# Design review: a minibinder against an HTH cro/C1-type domain protein

The target is a bacterial protein containing a cro/C1-type helix-turn-helix (HTH) domain. Its binding site combines an extended, largely basic N-terminal segment with a mostly helical surface of hydrophobic and acidic side chains.

Target sequence: MEKKRLHPVHPGEVLLEEFLKPMGFSQNRVAFNIGVPPRRINESVFQKRRITADTALRLARFFGTSPEFWLGLQAQYDLDVTSDELGERLEREVKEYTKIV

Starting binder, 80 residues: HKRLPPASKSTTKKVLKAFFKVIIEGREEIRKSDNFSKAYNKARKKLLKEIEKLSKKYNVDEEYLQNYFLGQLDLIVKGQ

Predicted structure:
Amino acid sequence: MEKKRLHPVHPGEVLLEEFLKPMGFSQNRVAFNIGVPPRRINESVFQKRRITADTALRLARFFGTSPEFWLGLQAQYDLDVTSDELGERLEREVKEYTKIV
Amino acid sequence: HKRLPPASKSTTKKVLKAFFKVIIEGREEIRKSDNFSKAYNKARKKLLKEIEKLSKKYNVDEEYLQNYFLGQLDLIVKGQ
């Protein structure tokens, strides 16, 4: 009936479910191959850590994506969560430029 | 603008799996092809069909899915 959007998708969920699991890679193996502590990968997968530019560059080189693929997933997640937290506050607190009279 | 209610986590996972299957297959077809433009357009068309199918199946807004996933094909192949 009422149209829906997706639940906010963390890039760590995409990394785990769409890359690591299908390819049979452990979190520790990925961390070793991209030169980061295993904790960084583990925390990203558990959605406790955002994917930074450093991690995005390393993942992109390892998996053959662009770094913008990972940063774009992170940016979309940040927007989804922040939009939900703000609710109608954003429209109340900030007017569109063309509507300032 | 308009805030849509979220689908369940379970529904979201199913939608993601379907989309990333199409996106990753499209990337591999583009990687193999000697005609990038043709392979890209074929992959994009397949993605648009999947968007329509999943929107209808799970009652997820089609415009939202287009905004979310059409760019993912571009970004995943951009590193080539």

All structures and binding effects here come from computation rather than measurement.

In the starting design, binder loops form backbone hydrogen bonds with target Lys4 and Arg5, while several binder side chains surround target Leu6. The binder's first and third helices cover the area around target Phe69. Each candidate mutates one binder residue and is compared with the baseline, the best design so far.

## 1. Leucine 75 to tyrosine

For the leucine 75 to tyrosine variant, predicted affinity stays level with the baseline. In the third helix, tyrosine keeps leucine's contacts with target Glu68 and Phe69 and adds backbone hydrogen bonding to target Ser66. The ring seems to fit without helping, so the baseline stands.

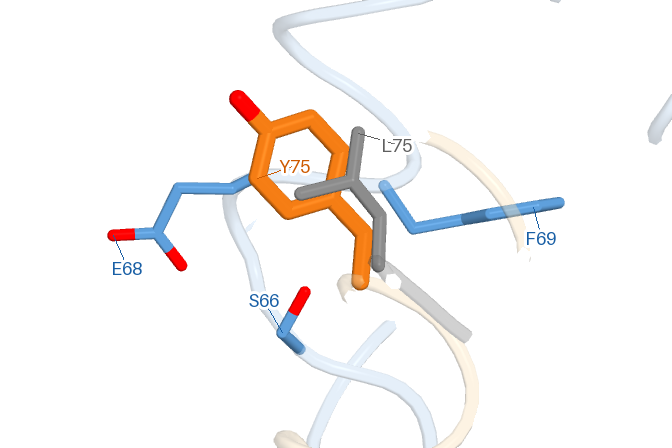
Leucine 75 (gray) to tyrosine (orange), with target Ser66, Glu68 and Phe69 in blue. Dashes in these pictures mark polar contacts in a single prediction; the text goes by what most predictions agree on, which may be fewer bonds.

## 2. Isoleucine 76 to methionine

The isoleucine 76 to methionine variant's modelled grip is no tighter or looser than before. Isoleucine, in the third helix, rests against target Thr65 and Phe69, whereas methionine keeps only Phe69. A flexible hydrophobic chain appears to be an adequate substitute, but isoleucine stays.

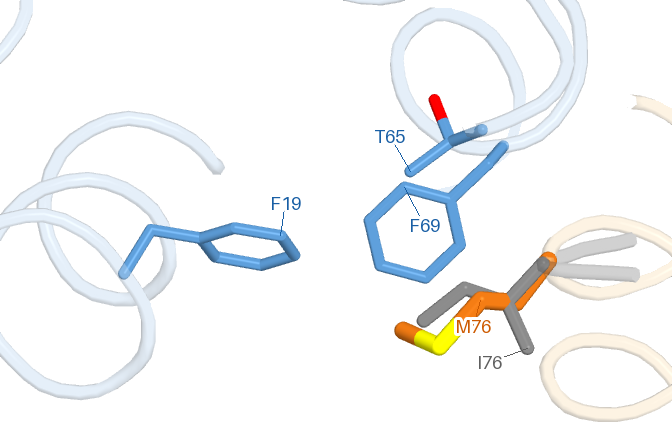
Isoleucine 76 to methionine, beside target Phe19, Thr65 and Phe69.

## 3. Glycine 79 to serine

Modelled with the target, the glycine 79 to serine variant seems no different as a binder. This loop glycine only grazes target Thr65 and Ser66, while serine settles against Thr65. The added contact brings no evident benefit, and glycine is kept.

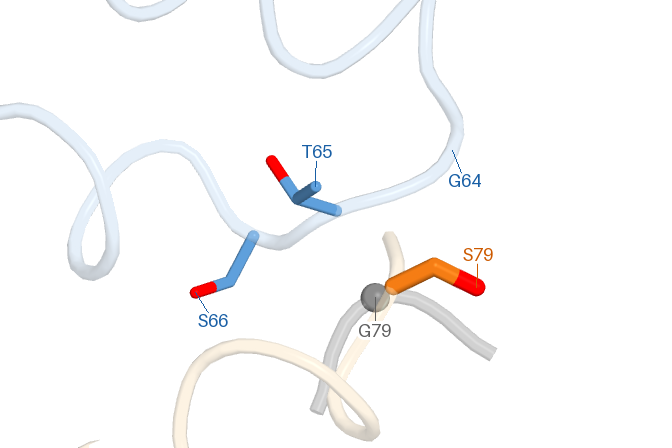
Glycine 79 to serine, near target Gly64, Thr65 and Ser66.

## 4. Leucine 16 to alanine

The leucine 16 to alanine variant is predicted to bind better, and it becomes the baseline. Leucine in the first helix lies against target Val9, which alanine hardly reaches. Along the same helix, however, binder Lys17, Phe20 and Ile24 gain contacts with target Glu18, Leu73 and Phe19, respectively. Removing bulk may let the helix seat more closely.

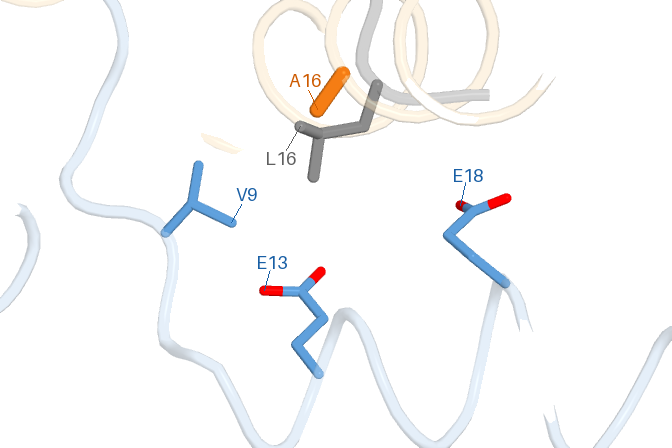
Leucine 16 to alanine, with target Val9, Glu13 and Glu18.

## 5. Isoleucine 76 to leucine

With isoleucine 76 changed to leucine, the binder is expected to underperform the baseline. Both isomers touch target Thr65 and Phe69, so the contacts do not explain the loss. Leucine's branching may suit this surface less well, and isoleucine remains.

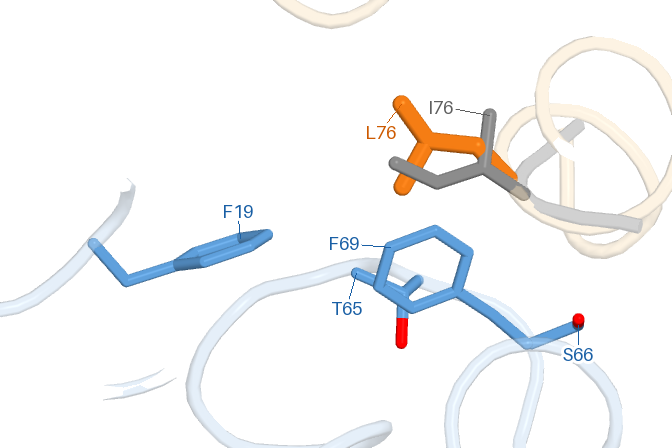
Isoleucine 76 to leucine, among target Phe19, Thr65, Ser66 and Phe69.

## 6. Isoleucine 24 to valine

On mutating isoleucine 24 to valine, affinity is predicted to stay put. The shorter first-helix side chain loses target Glu18 but still meets target Phe19, suggesting that its Glu18 contact is dispensable. The baseline is unchanged.

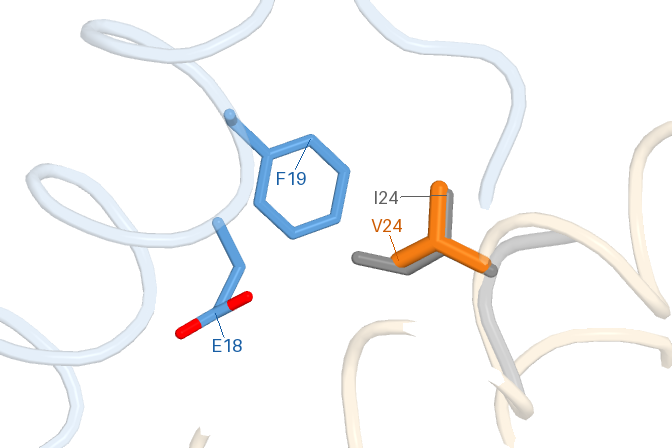
Isoleucine 24 to valine, beside target Glu18 and Phe19.

## 7. Isoleucine 76 to tyrosine

For the isoleucine 76 to tyrosine variant, computed affinity falls below the baseline. Tyrosine retains the contacts with target Thr65 and Phe69 and also reaches target Phe19. The rigid ring may be awkward to accommodate despite touching more of the target, and it is dropped.

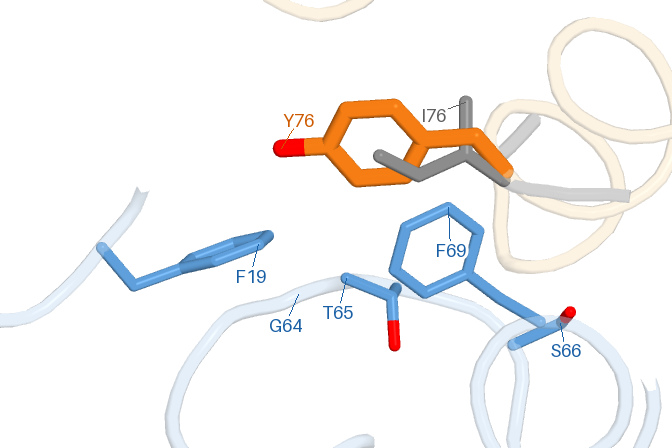
Isoleucine 76 to tyrosine, with target Phe19, Gly64, Thr65, Ser66 and Phe69.

## 8. Lysine 78 to arginine

The lysine 78 to arginine variant's predicted hold is about as tight as before. Either positively charged loop residue lies against target Glu68. Elsewhere, binder Arg3 gains a salt bridge to target Asp84 but nears the like charge of target Arg5, effects that may cancel. Lysine stays.

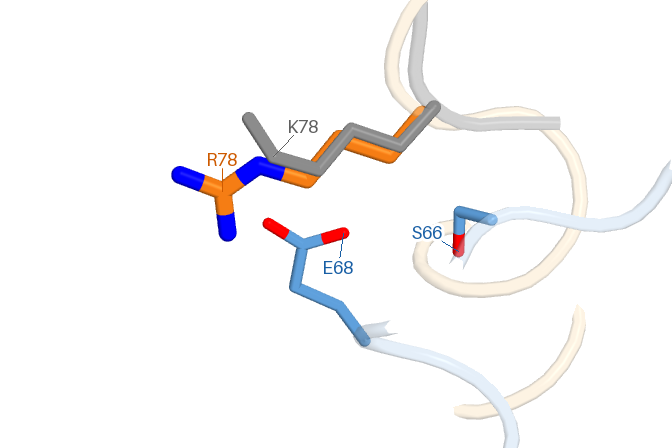
Lysine 78 to arginine, near target Ser66 and Glu68.

## 9. Arginine 3 to histidine

In the modelled complex, the arginine 3 to histidine variant appears neither stronger nor weaker. Arginine in the binder's N-terminal loop touches target Gly87, while histidine finds no lasting partner. That contact probably contributes little, and the baseline holds.

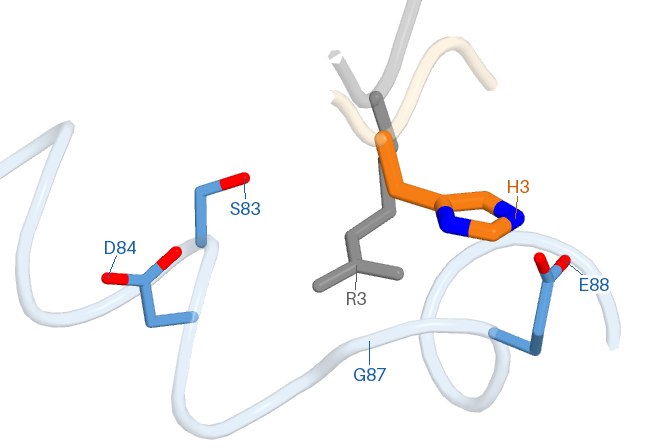
Arginine 3 to histidine, with target Ser83, Asp84, Gly87 and Glu88.

## 10. Alanine 7 to tyrosine

The alanine 7 to tyrosine variant is predicted to bind worse. Both loop residues touch target Lys4 and pair with the backbone of target Arg5. Binder Lys13 gains a salt bridge to target Glu17, but binder Val60 loses target Arg5 and Leu6, and binder Asp61 loses target Lys3. The ring may unsettle the loops holding the target's N-terminal segment, and alanine is retained.

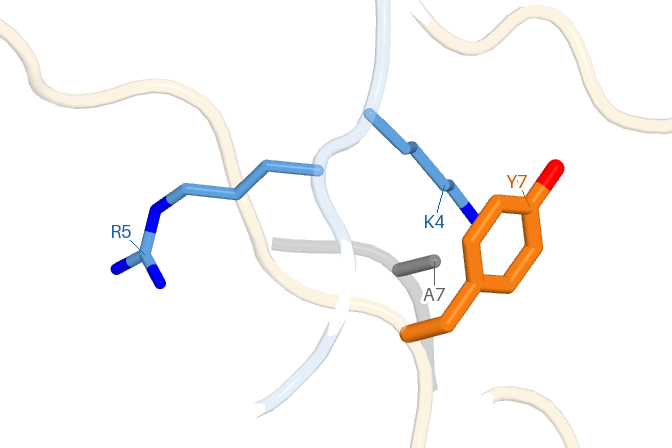
Alanine 7 to tyrosine, beside target Lys4 and Arg5.

## 11. Lysine 17 to arginine

With lysine 17 changed to arginine, the binder matches the baseline in predicted affinity. Lysine in the first helix forms a salt bridge with target Glu18, and arginine bridges target Glu17 as well. Competition from water may limit the extra pairing's value. Lysine is kept.

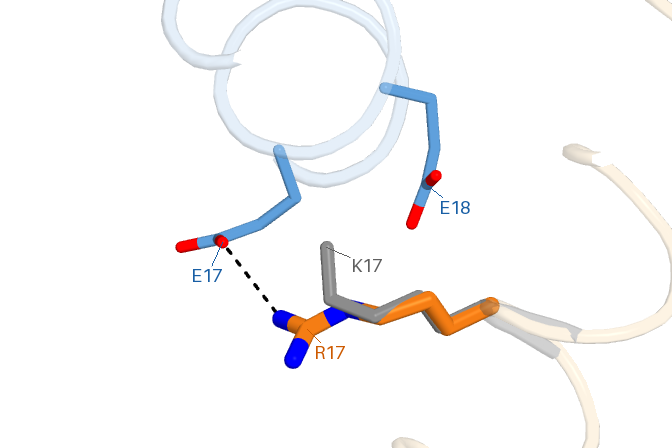
Lysine 17 to arginine, with target Glu17 and Glu18.

## 12. Glutamine 72 to isoleucine

After mutation of glutamine 72 to isoleucine, affinity is expected to hold steady. Glutamine in the third helix meets target Leu73, and isoleucine adds target Phe69. Although a nonpolar residue suits these neighbours chemically, it shows no advantage and is not carried forward.

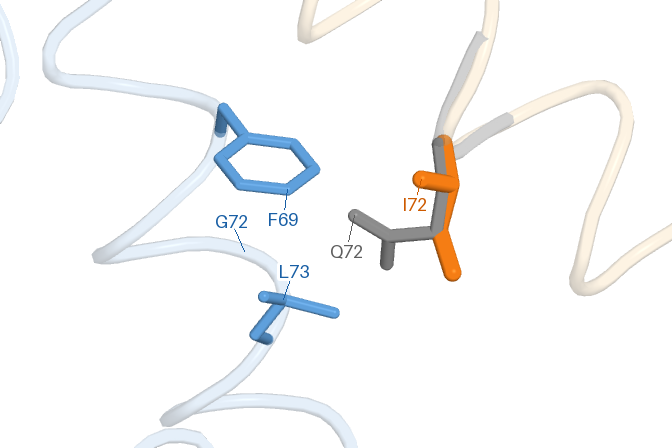
Glutamine 72 to isoleucine, near target Phe69, Gly72 and Leu73.

## 13. Isoleucine 76 to phenylalanine

For the isoleucine 76 to phenylalanine variant, predicted affinity drops relative to the baseline. Like tyrosine, phenylalanine adds target Phe19 to Thr65 and Phe69, while binder Ile24 loses target Glu18. The shared outcome points to the ring rather than tyrosine's hydroxyl as the likely problem. Isoleucine stays.

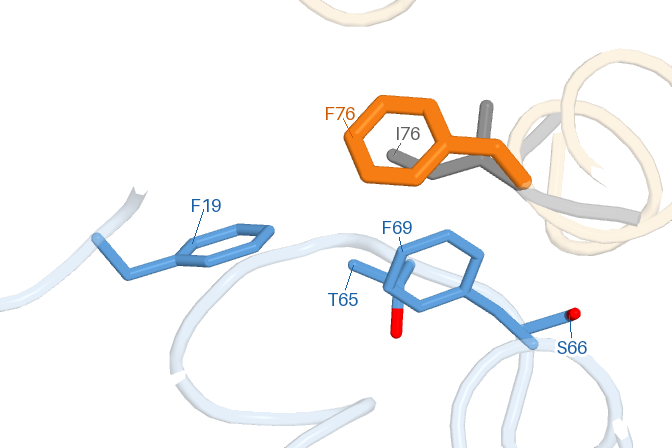
Isoleucine 76 to phenylalanine, among target Phe19, Thr65, Ser66 and Phe69.

## 14. Tyrosine 58 to phenylalanine

The tyrosine 58 to phenylalanine variant's computed grip is much as before. Either ring in the second helix only brushes target Lys4, so the hydroxyl seems unimportant. Binder Ile76 gains a backbone hydrogen bond with target Ser66, without evident benefit, and the baseline stands.

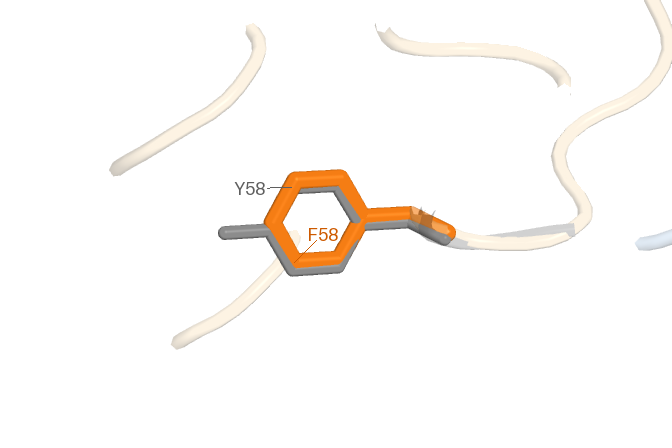
Tyrosine 58 to phenylalanine, with no target residue near enough to show.

## 15. Leucine 4 to tyrosine

Modelled on the target, the leucine 4 to tyrosine variant looks like an equivalent binder. Tyrosine preserves this loop residue's contacts with target Lys4 and Arg5, including its backbone hydrogen bond to Arg5, and adds target Lys3. The backbone may matter more than side-chain size here. Leucine remains.

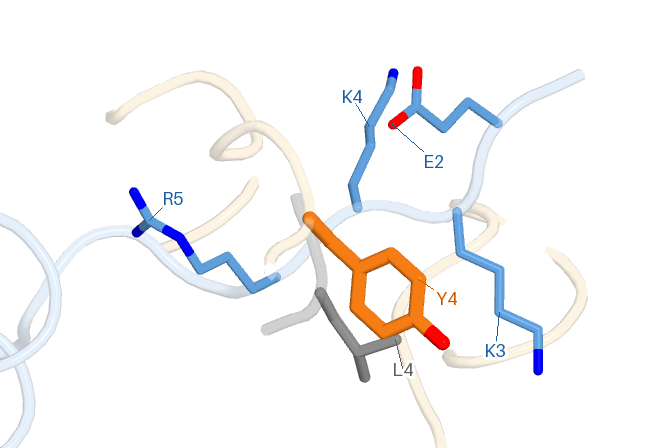
Leucine 4 to tyrosine, alongside target Glu2, Lys3, Lys4 and Arg5.

## 16. Tyrosine 68 to alanine

The tyrosine 68 to alanine variant is computed to bind less well. Tyrosine extends from the third helix to target Gln76, whereas alanine makes no stable target contact. The large side chain probably supplies useful packing, and it is kept.

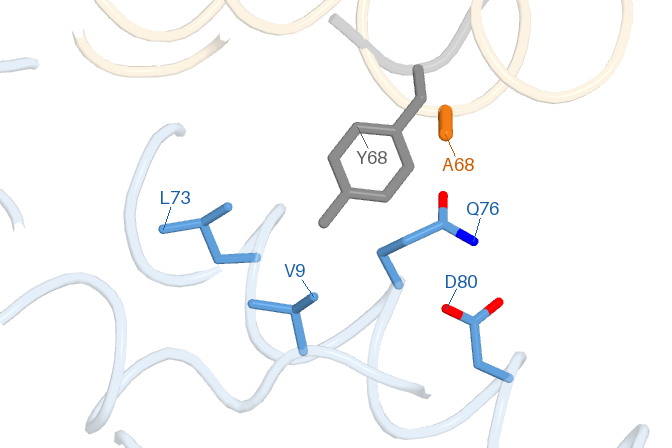
Tyrosine 68 to alanine, with target Val9, Leu73, Gln76 and Asp80.

## 17. Isoleucine 76 to serine

With isoleucine 76 changed to serine, the binder is predicted to trail the baseline. Serine keeps target Phe69 but loses target Thr65. Methionine loses the same contact without penalty, so serine's small size and polarity are likelier causes. Isoleucine is retained.

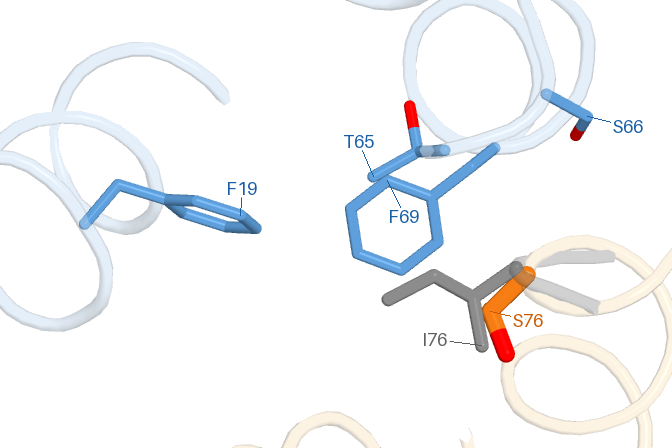
Isoleucine 76 to serine, near target Phe19, Thr65, Ser66 and Phe69.

## 18. Arginine 27 to asparagine

On mutating arginine 27 to asparagine, affinity is expected to increase, and this candidate becomes the baseline. Arginine in the first helix hydrogen-bonds to the backbone of target Phe63 and Gly64, while asparagine keeps only Gly64. Binder Arg31 now meets target Gly64 and binder Ile76 pairs with the backbone of target Ser66, though binder Leu75 loses target Phe69. The shorter polar side chain may allow a closer fit against this target loop.

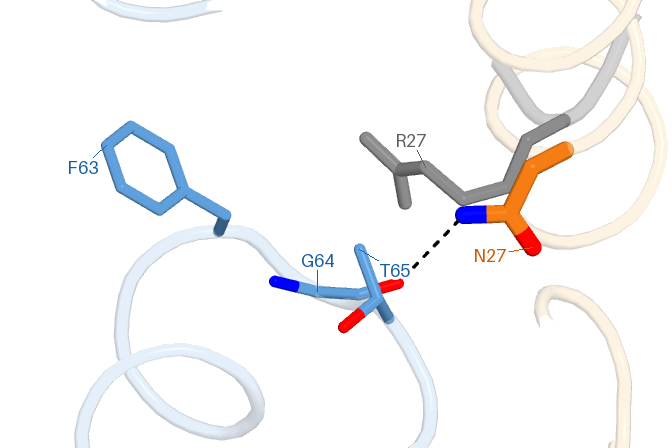
Arginine 27 to asparagine, beside target Phe63, Gly64 and Thr65.

## The resulting design

The best design carries leucine 16 to alanine and arginine 27 to asparagine, and is predicted to bind far better than the start.

Final sequence: HKRLPPASKSTTKKVAKAFFKVIIEGNEEIRKSDNFSKAYNKARKKLLKEIEKLSKKYNVDEEYLQNYFLGQLDLIVKGQ

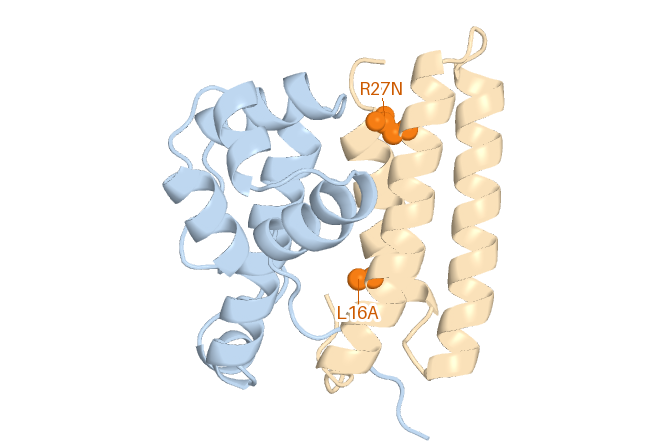
The final complex, with the target pale blue, the binder pale orange and the mutated side chains as orange spheres.

## What this target wants from a binder

The predictions favor a binder that holds both the target's N-terminal segment and its helical surface. Binder Pro5, Ala7, Asn59 and Asp61 pair with the segment's backbone, while binder Thr12, Val15, Val60, Tyr64, Leu65 and Phe69 surround target Leu6. On the helical surface, binder Phe20, Ile24 and Ile76 provide hydrophobic packing, and binder Lys17 pairs with target Glu18.

Within the binder, the predictions favor small alanines at 7 and 16, a short hydrogen-bonding asparagine at 27, and tyrosine's reach at 68. Position 76 appears to need a hydrophobic side chain of the right shape: only methionine matches isoleucine, in a comparison made before alanine is introduced at 16.

They disfavor tyrosine at 7, alanine at 68, and leucine, serine, tyrosine or phenylalanine at 76. Added contacts at 4, 17, 72, 75 and 79 leave predicted affinity level. Both gains come from shortening a first-helix side chain, apparently letting its neighbours fit the target better.